Nanobody mutations at a helical site on NusB

The target was NusB from Chlamydiota, a bacterial transcription antitermination protein. Its site was a mostly helical surface with adjoining loops, where hydrophobic side chains lay among charged ones.

Target sequence: MAIPQQKMRELVFQMLYSHDVGHVNETDMVAFLMAELSVTRQAVKQAQERVRQLLTHQTEIDALITQNTSSYEFDRIHSVERNVLRLGVFELLYDDAIPPKVAIAEALRLAKKFGSPESVSFVNAIIDGIYQKSAPKQQPD

Starting nanobody, 115 residues: QLQLVESGGGLVQAGGSMRLSCAASRNYGFAKYGWHRQAPGKQRELVAKILIDVTFYADSVKGRFTISRDNTKNTVYLQMNSLKVEDTAVYYCAADVPKTGLKYWGQGTQVTVSS

Co-folded model of the target and the binder:
């Protein structure tokens, strides 16, 4: 019944991406994801709940991404990068079960898997920047 | 066990300025801090909040109030400029710690704006 955390992250990312880029029939999305990722309906329901929790913080998450994007408007960020960052920032700030370095490493893994080489560098710069500003004892350069 | 202690309130004339301080007993870098206020007979309302380096303000205070944070002192500030009689309230510091889902409140500090 339980799926690996990496597969759960991929499921959550794909739901965030689908939510962001269009109005997708929920039933068709669930069926597609179950088949595509070979996961149970229960795993999809767990991912949906995690997406719902993330979206209650979306305004704050998106503001942090925007504040740490030096050259881009938020809407100009590629949808893959934007939704990888949303999940990574959510794990970094809102889930104490996930160590910060794991949240960062997993964001980079998703960027590598679903994005371009440029996506990895972009995601790393943003999420590490947020982490450095949030860490106790660290000071701005 | 997070404790919040407000200071800086008092009496000020309309058009004046005042800075409120909120000392936190622990450094929670991921905590969301905010200032709320409650005028007599009204519900407590959010005035401003800060999460890391992003800030949010109620429409009624935009351009007049500034929230800021000094991580070296574990202190959150509310700079209030161009004060109006309508700003008269008890001001409360709040913290929302994501790990616990709990909200912590200070005891409040009275701000009175006289005409």
């Amino acid at each position: 019944m339980a799926i690996p955390q990496q597969k759960m992250r991929e499921l959550v990312f794909q739901m965030l991406y689908s939510h962001d880029v269009g109005h997708v029939n929920e039933t068709d999305m669930v069926a597609f994801l179950m088949a595509e990722l070979s996961v149970t309906r229960q795993a999809v329901k767990q991912a949906q709940e995690r997406v719902r929790q993330l979206l209650t913080h979306q305004t704050e998450i998106d503001a942090l991404i925007t504040q740490n994007t030096s050259s881009y408007e938020f809407d100009r960020i590629h949808s893959v990068e934007r939704n990888v960052l949303r999940l990574g920032v959510f794990e970094l700030l809102y889930d104490d079960a996930i160590p910060p370095k794991v949240a960062i490493a997993e964001a980079l893994r998703l960027a590598k898997k679903f994005g371009s080489p440029e996506s990895v560098s972009f995601v790393n710069a943003i999420i590490d920047g947020i982490y450095q500003k949030s860490a106790p004892k660290q000071q701005p350069d | 066990q997070l404790q919040l202690v407000e200071s800086g309130g008092g009496l000020v004339q309309a058009g004046g300025s005042m800075r409120l301080s909120c000392a936190a007993s622990r450094n929670y870098g991921f905590a969301k801090y905010g200032w709320h206020r409650q005028a007599p007979g009204k519900q407590r309302e959010l005035v401003a909040k800060i999460l890391i380096d992003v800030t949010f303000y109620a429409d009624s205070v935009k351009g007049r109030f500034t929230i800021s944070r000094d991580n070296t002192k574990n202190t959150v500030y509310l700079q209030m400029n161009s004060l109006k009689v309508e700003d008269t309230a008890v001001y409360y510091c709040a913290a929302d710690v994501p790990k616990t889902g709990l909200k912590y409140w200070g005891q409040g500090t009275q701000v009175t704006v006289s005409s």

All structures and binding outcomes here were computed, and none was measured in an assay. Numbering runs sequentially along each chain rather than by an antibody scheme.

At the start, the binder's CDR2 lay against target E60, A63, L64, Q67 and K133, and binder K32 and K49 both formed salt bridges with E60. CDR1 reached target L93 and S134, while CDR3 met Y94 and D96. Each trial was built on and compared with the incumbent, the best design up to that point.

Trial 1 made A31V in CDR1, where the alanine had no steady contact with NusB. Put simply, the mutation was predicted to make the nanobody stick more tightly, and it was kept. Valine made no lasting contact either, but neighbouring binder F30 now packed against target Y94. The branched side chain may have helped indirectly by shaping the loop.

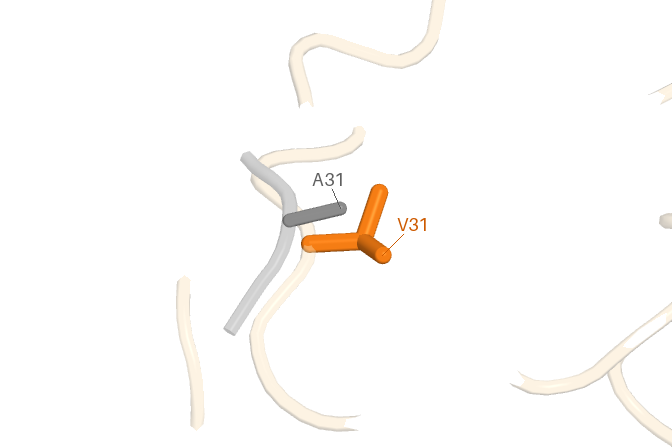
A31V, with no target residue near enough to draw; close-ups show the old side chain in gray, the new one in orange and target residues in blue. Only one of the repeated predictions is pictured each time, with dashes for its possible hydrogen bonds; the text follows the consensus of the predictions, so the two can differ.

Trial 2 made G29A in CDR1, at a glycine that grazed target S134 and P136. With this mutation included, the binder was expected to underperform the incumbent, so it was dropped. Alanine only brushed S134, and contacts shifted elsewhere, with binder F30 losing target Y94. The methyl group perhaps restricted the loop without adding useful packing.

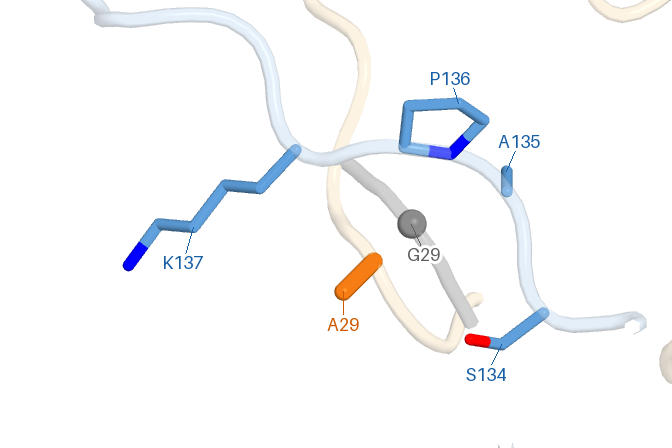
G29A beside target S134, A135, P136 and K137.

Trial 3 combined N27E and G29F in CDR1. The asparagine had lightly touched target P136 and K137, and the glycine S134 and P136. Introducing the pair increased the predicted affinity, and both were carried forward. E27 only skimmed P136, whereas F29 settled against target L92, L93, P100, Y131, S134 and A135. Binder K99 also gained hydrogen bonds to the target backbone at E91, D95 and I98. Covering a largely hydrophobic patch with a ring was a plausible explanation, although the trial did not separate the two mutations.

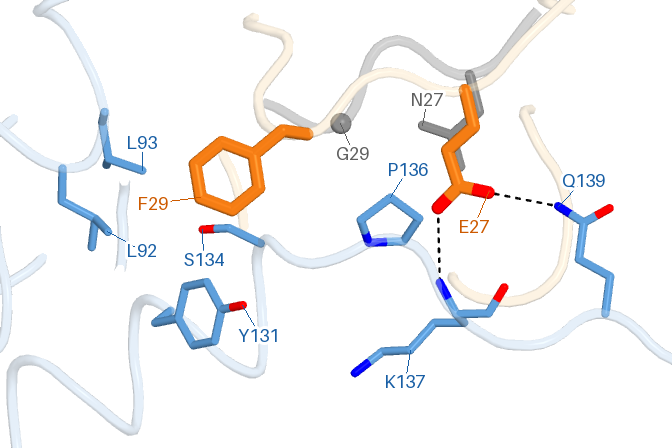
N27E and G29F with target L92, L93, Y131, S134, P136 and K137.

Trial 4 made D53T in CDR2, where the aspartate lay against target Q67 and formed a salt bridge with K133. Against NusB, this made for a far worse binder in the prediction, and D53 stayed. Threonine hydrogen-bonded to Q67 but lost the salt bridge, suggesting that a neutral polar group could not stand in for the charge.

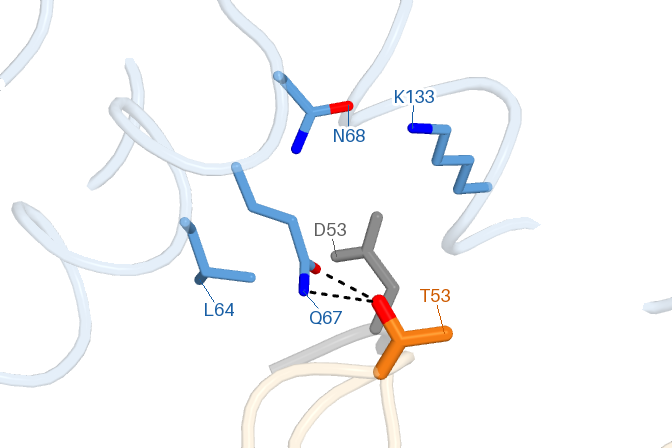
D53T near target L64, Q67, N68 and K133.

Trial 5 paired F30L with K32D in CDR1. The phenylalanine had rested on target L93 and Y94, and the lysine had been salt-bridged to E60. The variant was predicted to bind far less avidly than the incumbent and was discarded. It could not be placed reliably on the target, leaving no new contacts to read. An aspartate facing E60 might have been repelled, but losing the ring could also have been responsible.

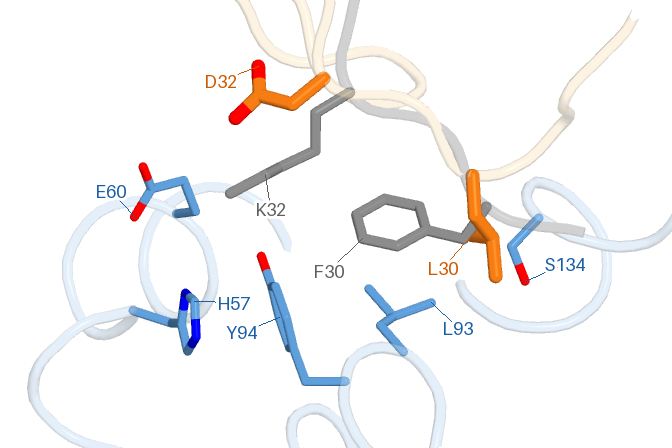
F30L and K32D with target H57, E60, L93, Y94 and S134.

Trial 6 made I52N in CDR2, where the isoleucine touched target L64 and K133. The result was a gain in predicted affinity, and the variant became the incumbent. Asparagine kept both contacts and added a hydrogen bond to target S134, while binder F30 gained packing against S134 and binder D53 against K133. With a serine within reach, this position apparently suited an amide better than a purely hydrophobic group.

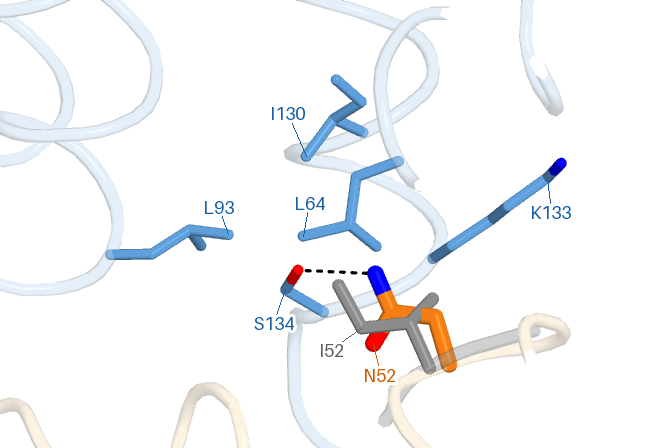
I52N among target L64, L93, I130, K133 and S134.

Trial 7 made F30L alone, replacing a ring that now contacted target L93, Y94 and S134. In short, the modelled binder stuck much less tightly, and F30 was retained. Leucine still reached L93 and S134, and its backbone hydrogen-bonded to that of S134, but the Y94 contact was gone. Further backbone bonds from binder K99 did not rescue the variant, which suggested that the ring's packing against the tyrosine mattered more.

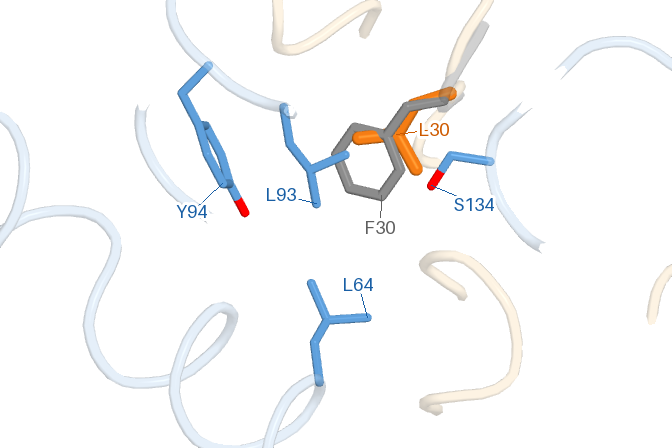
F30L beside target L64, L93, Y94 and S134.

Trial 8 made P98L in CDR3, where the proline sat against target Y94. As long as it carried this leucine, the binder was expected to fall far short of the incumbent, so the proline stayed. L98 touched both L93 and Y94, but binder F29 lost target L92, L93 and P100 as binder F30 picked up P100 and Y131. The larger, more flexible residue probably gained its contact at the cost of unseating CDR1.

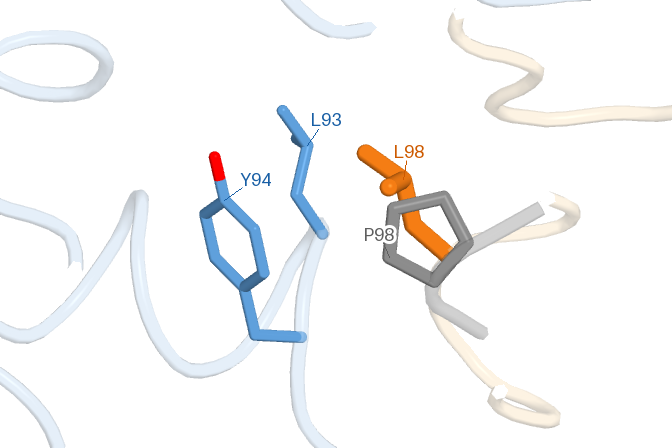
P98L with target L93 and Y94.

Trial 9 made F29L, at the CDR1 ring spanning target L92, L93, P100, Y131, S134 and A135. Introducing leucine sharply decreased the computed affinity, and the incumbent stood. No dependable binding pose emerged. Hydrophobic character alone seemed insufficient here, perhaps because the patch called for the reach and flat face of phenylalanine.

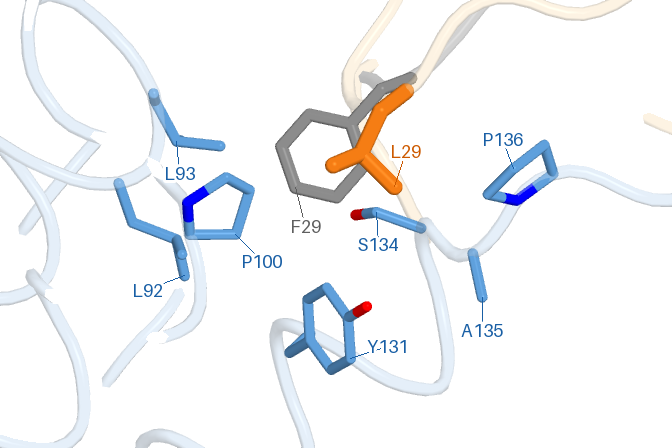
F29L with target L92, L93, P100, Y131, S134 and A135.

Trial 10 combined Y28R and K32F in CDR1. The tyrosine had only grazed target S134 and P136, while the lysine packed against E60 and paired with its charge. Together they made for a much poorer predicted binder, and neither was kept. R28 brushed P136, F32 contacted target Y94 instead of E60, and binder F29 lost target L92 and L93. The missing salt bridge and disturbed packing were both plausible causes, though neither mutation could be blamed individually.

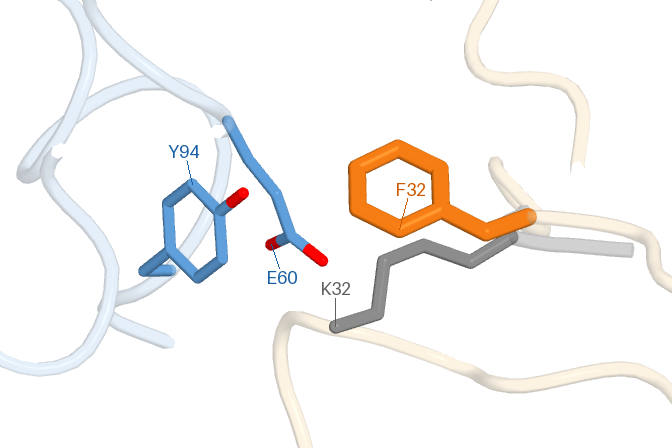
K32F with target E60 and Y94.

Trial 11 combined K32N in CDR1 with D53Y in CDR2. The lysine had paired with target E60, and the aspartate with K133 while also hydrogen-bonding to Q67. This variant was expected to bind much less avidly than the incumbent and was set aside. Its position on the target was too uncertain to interpret. Removing the charges behind both salt bridges was a likely reason, and the tyrosine's bulk may have contributed.

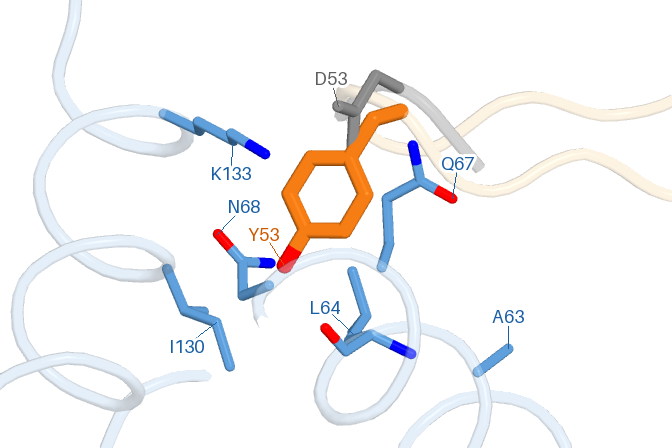
D53Y laid onto the earlier design's pose, near target A63, L64, Q67, N68, I130 and K133.

Trial 12 made F30M, again at the CDR1 ring lying on target L93, Y94 and S134. The outcome was a large loss of predicted affinity, leaving the incumbent in place. Like leucine, methionine kept L93 and S134 and formed a backbone hydrogen bond with S134, but missed Y94. That a branched and a flexible side chain behaved alike strengthened the case for an aromatic ring.

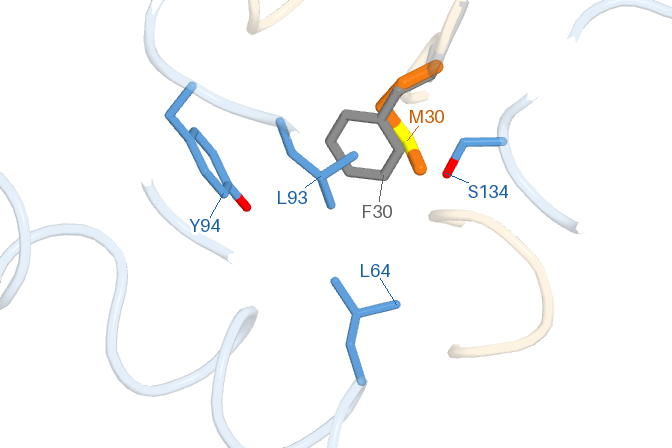
F30M beside target L64, L93, Y94 and S134.

Trial 13 made F56K in CDR2, where the phenylalanine lay across target T59, E60 and A63. Put simply, the nanobody was predicted to hold on far less tightly, and the mutation was dropped. There was no trustworthy pose to inspect. Although E60 offered an opposite charge, it already had binder K32 and K49 as partners, and another lysine probably could not repay the loss of a ring against the helix.

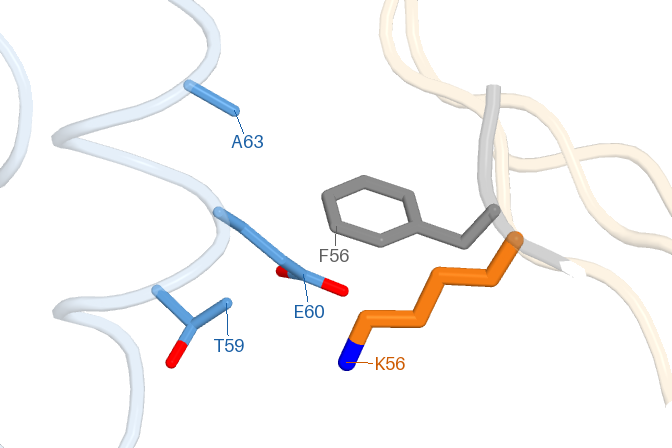
F56K near target T59, E60 and A63.

Trial 14 paired D53S with F56W in CDR2. The aspartate had engaged target Q67 and K133, and the phenylalanine T59, E60 and A63. With both mutations included, the binder was predicted to trail the incumbent by a wide margin, and neither was adopted. Serine scarcely reached Q67 and had no salt bridge, while tryptophan made no steady target contact. Either loss could have explained the result, and a larger ring evidently did not guarantee more packing.

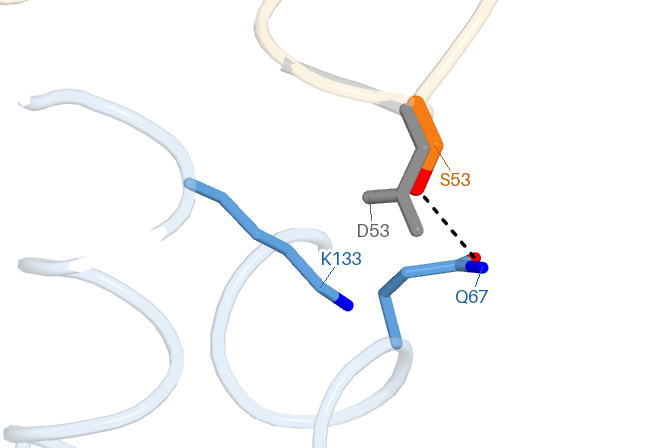
D53S with target Q67 and K133.

Trial 15 combined F29I and K32Y in CDR1, replacing the ring on the patch around target L93 and Y131 and the lysine paired with E60. Introducing them greatly decreased the modelled affinity, so the incumbent remained. Isoleucine kept target Y131, S134 and A135 but lost L92, L93 and P100. Tyrosine touched E60 without a salt bridge, and binder F30 lost target Y94. Reduced coverage of the patch and the missing charge may both have contributed.

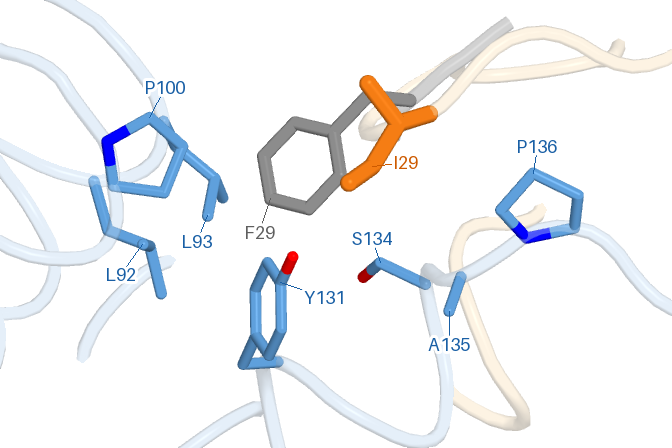
F29I with target L92, L93, P100, Y131, S134 and A135.

The best design overall came from trial 6 and carried N27E, G29F, A31V and I52N. It was predicted to bind far better than the starting nanobody, with a confidently modelled interface.

Final sequence: QLQLVESGGGLVQAGGSMRLSCAASREYFFVKYGWHRQAPGKQRELVAKILNDVTFYADSVKGRFTISRDNTKNTVYLQMNSLKVEDTAVYYCAADVPKTGLKYWGQGTQVTVSS

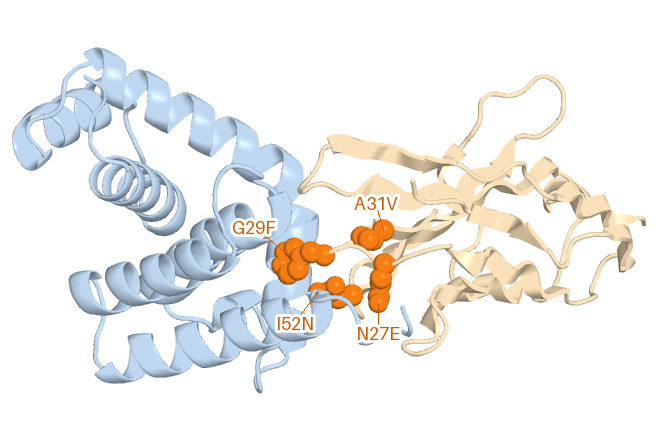
The final complex, with NusB in pale blue, the nanobody in pale orange and the side chains that differ from the start as orange spheres.

The predictions favored phenylalanine at binder position 29 for the patch formed by target L92, L93, P100 and Y131, at 30 for L93 and Y94, and at 56 for T59, E60 and A63. Around these rings they favored matched polar groups, with aspartate at 53 for target K133 and Q67, and asparagine at 52 for S134. Lysine at 32 appeared to suit target E60, although it was never changed alone. Binder K49 paired with the same glutamate and K99 hydrogen-bonded to the target backbone, but neither was tested. Valine at 31 and proline at 98 were also preferred, possibly for keeping the CDR1 rings seated.

The changes to avoid, by these predictions, were swapping the rings for non-aromatic side chains, removing the salt-bridging charges, and gaining a local contact at the expense of the packing around binder F29.